The target is a zinc-finger domain-containing transcription factor from Clostridium, or possibly one domain of it. The binder, a nanobody, was modelled on a largely acidic site formed by helices, a strand and nearby loops.

Target: MNNIDNIQCSVCEQYAIDKVKIKKTNDVIYICEECDRFWINKEDISDFNKAEVFEEYMIERGLSPYWDELEIIEEYI

Starting nanobody: QVQLVESGGGLVQAGGSLRLSCAASGFTVSGLFSAWYRQAPGKEREWVAAITSKGNTPKYADSVKGRFTISRDNAKNTVYLQMNSLKPEDTAVYYCYVVANRKYWGQGTQVTVSA

Folding the sequences together gives this model.
Amino acid sequence: MNNIDNIQCSVCEQYAIDKVKIKKTNDVIYICEECDRFWINKEDISDFNKAEVFEEYMIERGLSPYWDELEIIEEYI
Amino acid sequence: QVQLVESGGGLVQAGGSLRLSCAASGFTVSGLFSAWYRQAPGKEREWVAAITSKGNTPKYADSVKGRFTISRDNAKNTVYLQMNSLKPEDTAVYYCYVVANRKYWGQGTQVTVSA
Repeated sequence: MNNIDNIQCSVCEQYAIDKVKIKKTNDVIYICEECDRFWINKEDISDFNKAEVFEEYMIERGLSPYWDELEIIEEYI
Repeated sequence: QVQLVESGGGLVQAGGSLRLSCAASGFTVSGLFSAWYRQAPGKEREWVAAITSKGNTPKYADSVKGRFTISRDNAKNTVYLQMNSLKPEDTAVYYCYVVANRKYWGQGTQVTVSA
């Protein structure tokens, strides 16, 4: 149940952005649960051109492309 | 109507080959992250192969490197997985996965490799 007051994903338009940490790198990112697009900077979430694809990002770095690699800091920001 | 439809699964003897197809409709797969995952009975789903959105570079899990080849035919809007030198450990349901405006999964196709 997404709340319209939450941040909207600029790619899929759902209100489903989580703040998470990649466990192996300690990097904090902002990721959409619905489309797996993410941004490093919270202010960039409105810019679909700056979105990265989570699975691709992890695979390119030799990391497993699973949400188990993520520690959820805050859901539905 | 977005759809991913896998085909090409079946029963094959160890050492054999299969080619899986994933036909997409309702969107274009060109330039999109595309992947194959698999899930064996009693195990978690695991990533097998992917084509990156940037550079169209194939990537493979260590367990399948040198045996499997992922490819994409943009004219047919289809992603393929060529599986050679199949082993009983490759027995699983294989799922096509594409990241477009949303995460899309196919229904899965069964691959069974007999000893």

Numbering is sequential along each chain rather than following an antibody scheme. All structures and binding changes here were computed, not observed.

At the start, binder F33 in CDR1 rested against target V53, E55, E56 and I59. CDR2 met target E56 and I59, CDR3 reached E33 through R37 as well as V53 and E55, and the framework touched I59, P65 and Y66.

## Variant 1: position 103

Mutating K to V at position 103 in CDR3 decreased predicted affinity. Lysine had formed a salt bridge with target D36 and a hydrogen bond to the E33 backbone. Valine only touched C35 and D36, and binder R102 also lost its salt bridge to E34. This acidic patch probably suited a long, positive side chain.

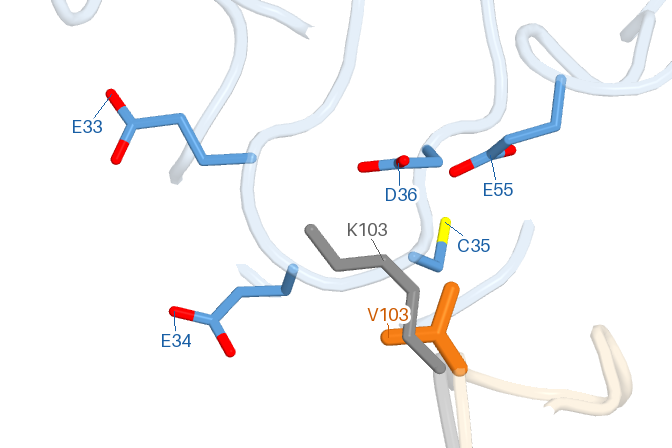
K to V at position 103 near target E33 to D36 and E55, with the old side chain gray, the new one orange and target residues blue. The close-ups each come from a single predicted structure, whose polar contacts are dashed; the text goes by what most predictions agree on, which may be fewer bonds.

## Variant 2: position 58

P to L at position 58 in CDR2 was predicted to weaken binding. Neither residue made lasting contact with the target, so the contacts did not explain the result.

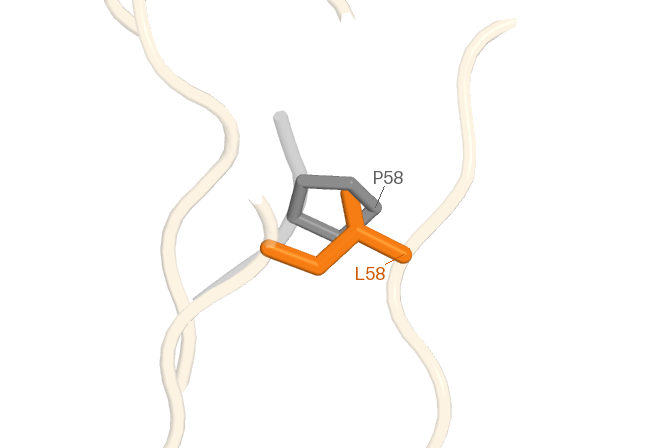
P to L at position 58, with no target residue near enough to show.

## Variant 3: position 97

With Y to F at position 97 in CDR3, predicted binding improved, and this variant became the current lead. The ring still lay against target E55 but lost its hydrogen bond, while binder V99 gained contact with R37. The hydroxyl appeared dispensable here.

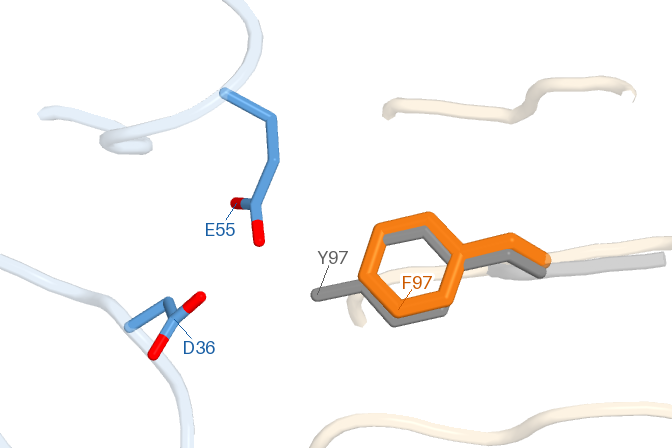
Y to F at position 97 beside target D36 and E55.

## Variant 4: positions 99 and 103

Combining V to W at position 99 with K to Y at position 103 sharply reduced predicted binding. Valine had touched target R37 and V53, and lysine had paired with D36. Neither aromatic replacement could be placed reliably, leaving crowding and lost charge as possible causes.

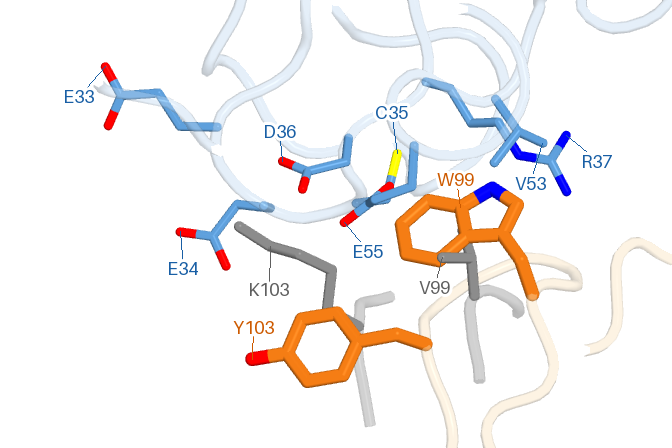
V to W at position 99 and K to Y at position 103 near target E33 to R37, V53 and E55.

## Variant 5: position 33

F to L at position 33 was expected to give a weaker binder. Leucine kept target V53, E55 and E56 but no longer reached I59. Farther away, binder V99 lost contact with R37, and K103 lost hydrogen bonds to the E33 and E34 backbone. The larger ring may have helped seat the whole interface.

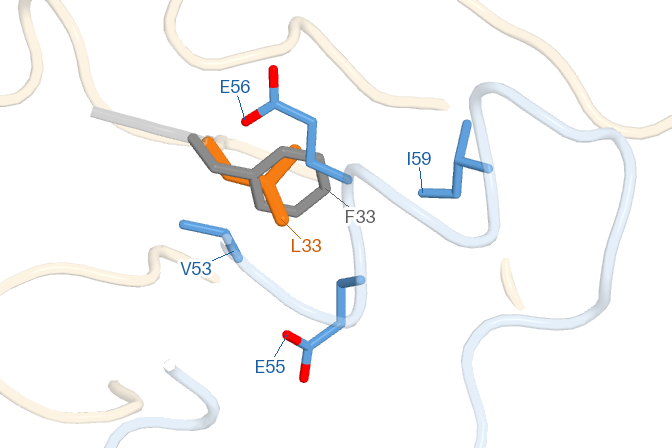
F to L at position 33 against target V53, E55, E56 and I59.

## Variant 6: positions 53 and 100

Predicted affinity increased with S to E at position 53 in CDR2 and A to G at position 100 in CDR3, and both were carried forward. Glutamate gave up serine's side-chain hydrogen bond to target E56, kept the backbone one, and formed a salt bridge with R37. Glycine retained alanine's backbone bond to R37, while binder V99 traded packing on R37 for a backbone bond. The charge pair plausibly helped, but neither mutation was tested alone.

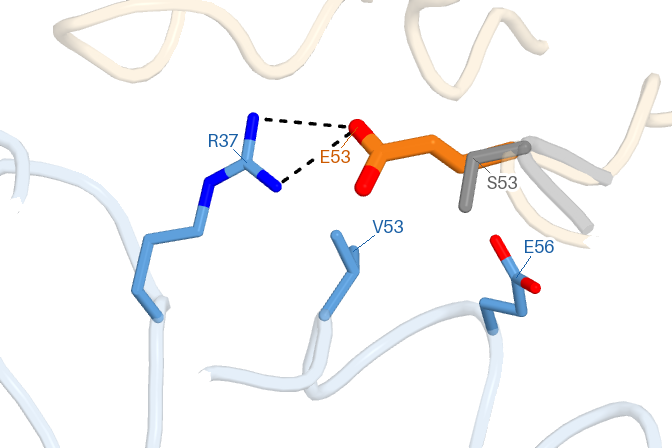
S to E at position 53 near target R37, V53 and E56.

## Variant 7: positions 99 and 102

V to E at position 99 and R to H at position 102, both in CDR3, were predicted to destabilize the complex greatly. Glutamate lost valine's contacts with target R37 and V53 and sat near D36 and E55, which probably repelled it. Histidine lost arginine's salt bridge to E34.

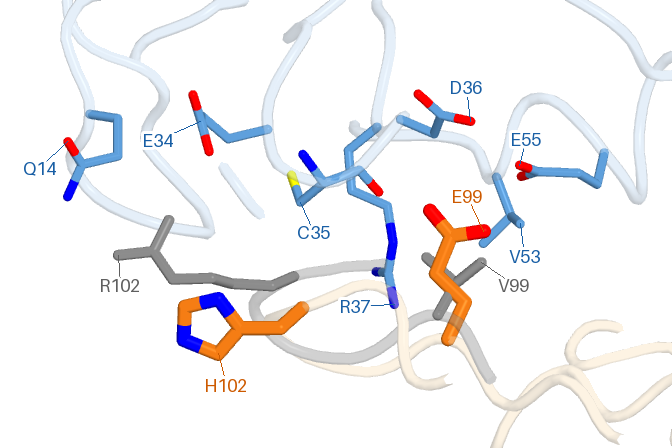
V to E at position 99 and R to H at position 102 near target Q14, E34 to R37, V53 and E55.

## Variant 8: positions 52 and 97

The variant with T to K at position 52 in CDR2 and F to A at position 97 was expected to be a much weaker binder. Lysine kept threonine's contact with target E56 and added a salt bridge to E60, but alanine left E55 uncovered. Binder K103 shifted toward E55, and binder E53 came near the like-charged E56. The new charge pairing apparently could not offset these disturbances.

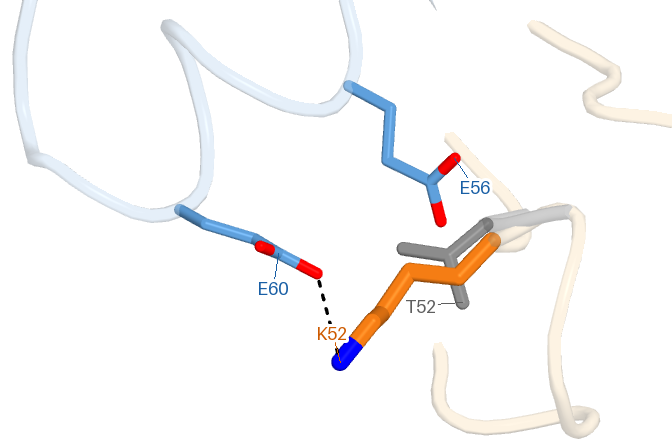
T to K at position 52 beside target E56 and E60.

## Variant 9: positions 97 and 102

Together, F to Y at position 97 and R to G at position 102 were predicted to strengthen binding, giving a new current lead. Tyrosine restored the hydrogen bond to target E55. Glycine gave up the salt bridge to E34 and only grazed E34 and C35, while binder K103 settled against E34. Since removing the hydroxyl had helped earlier, the gain may have depended on glycine or on the combination.

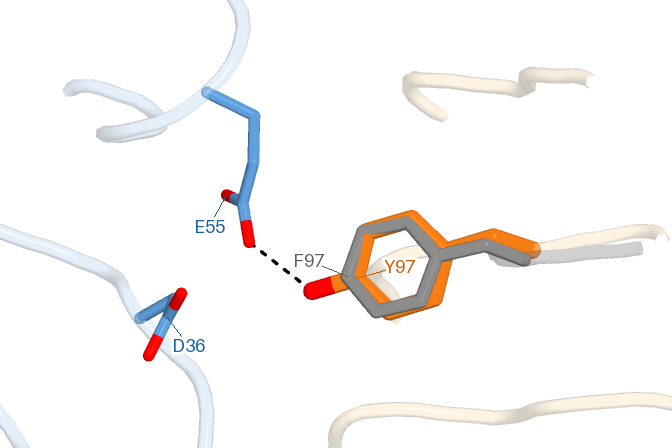
F to Y at position 97 beside target D36 and E55.

## Variant 10: positions 33 and 97

Predicted affinity fell steeply with F to L at position 33 and Y to S at position 97. Both rings had rested on target E55, and their replacements had no dependable modelled position. Leucine had already been unfavorable alone, and losing the second ring may have compounded that.

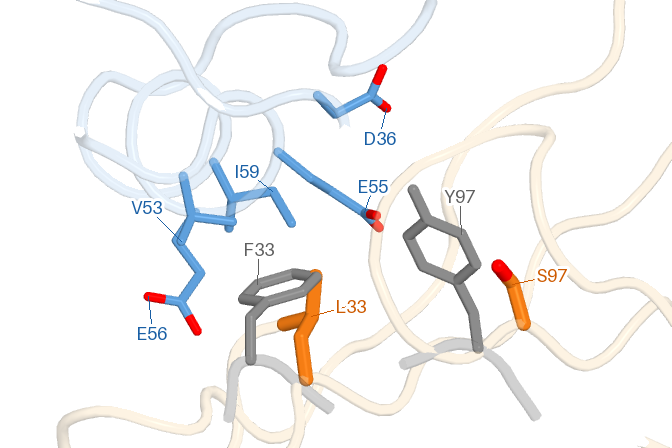
F to L at position 33 and Y to S at position 97 near target D36, V53, E55, E56 and I59.

## Variant 11: positions 33 and 99

F to H at position 33, paired with V to E at position 99, greatly reduced predicted binding. Both original residues had touched target V53. The new arrangement was too uncertain to interpret, though polar replacements probably suited that hydrophobic spot poorly.

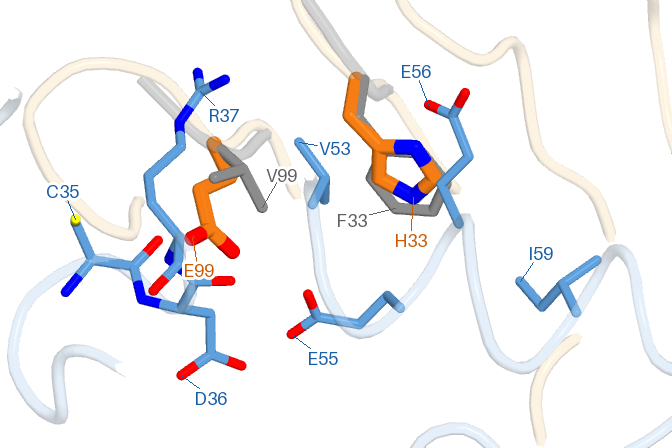
F to H at position 33 and V to E at position 99, overlaid on the earlier design's pose near target C35 to R37, V53, E55, E56 and I59.

## Variant 12: positions 97 and 101

Y to L at position 97 with N to G at position 101 in CDR3 was predicted to weaken binding substantially. Leucine touched target E55 without a hydrogen bond, and glycine, like asparagine, merely brushed V11, C12 and C35. Binder W47 lost P65, and K103 lost E33 and E34. As phenylalanine had done well without that bond, the missing ring or a looser loop seemed likelier causes.

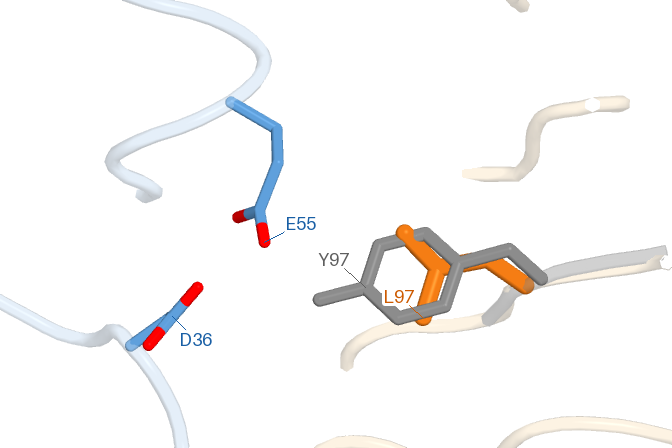
Y to L at position 97 beside target D36 and E55.

## Variant 13: positions 33 and 97

A large drop in predicted affinity followed F to Y at position 33 and Y to V at position 97. The original rings had shared target E55, but the new contacts could not be modelled with confidence. Adding a hydroxyl at one position could not be judged apart from removing the ring at the other.

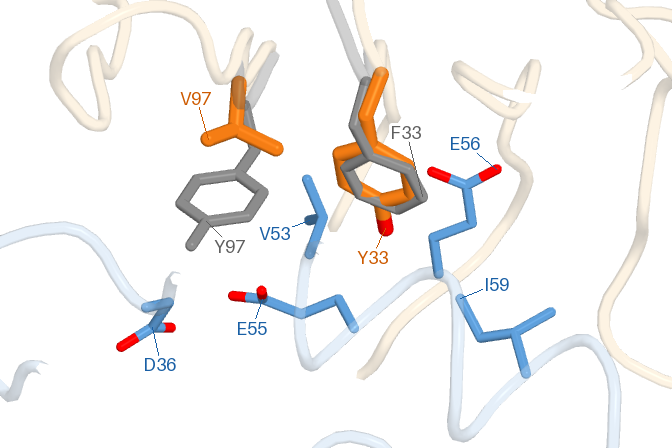
F to Y at position 33 and Y to V at position 97 near target D36, V53, E55, E56 and I59.

## Variant 14: positions 53 and 100

E to R at position 53 and G to E at position 100 were predicted to destabilize the complex severely. Arginine gained a salt bridge to target E56 but replaced attraction to R37 with likely repulsion. Glutamate kept glycine's backbone bond to R37, while binder K54 and V99 lost theirs to E56 and R37, respectively. Local charge seemed to matter more than the target's overall acidity.

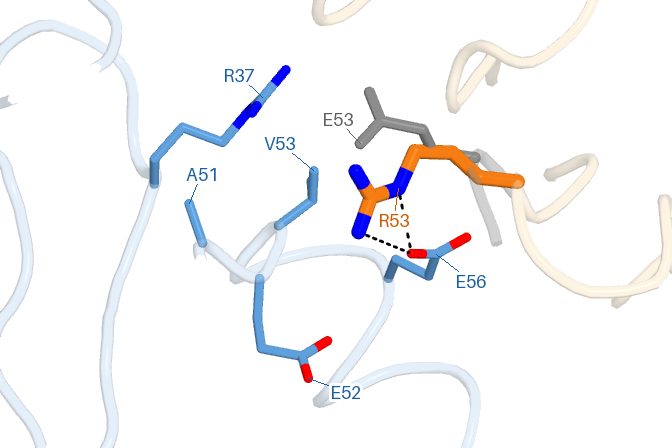
E to R at position 53 near target R37, A51, E52, V53 and E56.

## Variant 15: positions 53 and 103

With E to S at position 53 and K to A at position 103, the nanobody was expected to bind far more weakly. Serine regained its hydrogen bond to target E56 but lost the R37 salt bridge. Alanine touched only C35, abandoning E33, E34 and D36. Removing both charge pairs probably accounted for the decline.

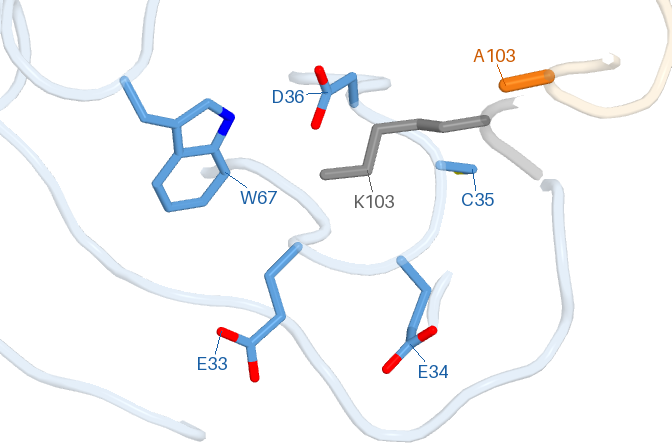
K to A at position 103 near target E33 to D36 and W67.

## Variant 16: position 99

V to L at position 99 decreased predicted affinity. Leucine kept target V53 and the backbone bond to R37 and added packing on C35, D36 and R37. However, binder K103 lost contact with E34 and C35, suggesting that the extra bulk displaced a useful neighbor.

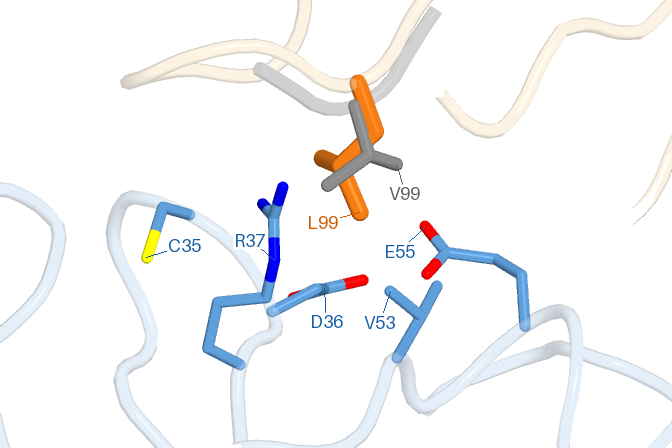
V to L at position 99 near target C35 to R37, V53 and E55.

## What the predictions favored

Variant 9 was the best overall, with a confidently modelled interface and much higher predicted affinity than the start. It carried S to E at position 53, A to G at position 100 and R to G at position 102, with tyrosine restored at position 97.

Final nanobody: QVQLVESGGGLVQAGGSLRLSCAASGFTVSGLFSAWYRQAPGKEREWVAAITEKGNTPKYADSVKGRFTISRDNAKNTVYLQMNSLKPEDTAVYYCYVVGNGKYWGQGTQVTVSA

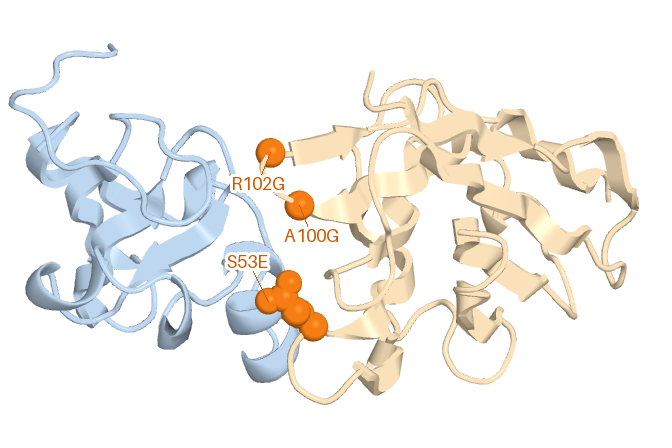
The final complex, with the target pale blue, the binder pale orange and side chains differing from the start as orange spheres.

The predictions favored phenylalanine at binder position 33, spanning target V53 to I59, and an aromatic ring at 97 against E55. They also favored compact valine at 99 beside V53 and lysine at 103 for D36. Glutamate at 53, facing R37, and glycines at 100 and 102 were favored too, though only in paired mutations. Framework Y37 and W47 supplied contacts around target P65 and Y66 but were never varied.

The modelled results argued against losing either ring, shortening K103, replacing P58 with leucine, adding bulk or negative charge at 99, or placing positive charge opposite R37. Extra contacts did not improve predicted binding when neighboring ones were disrupted.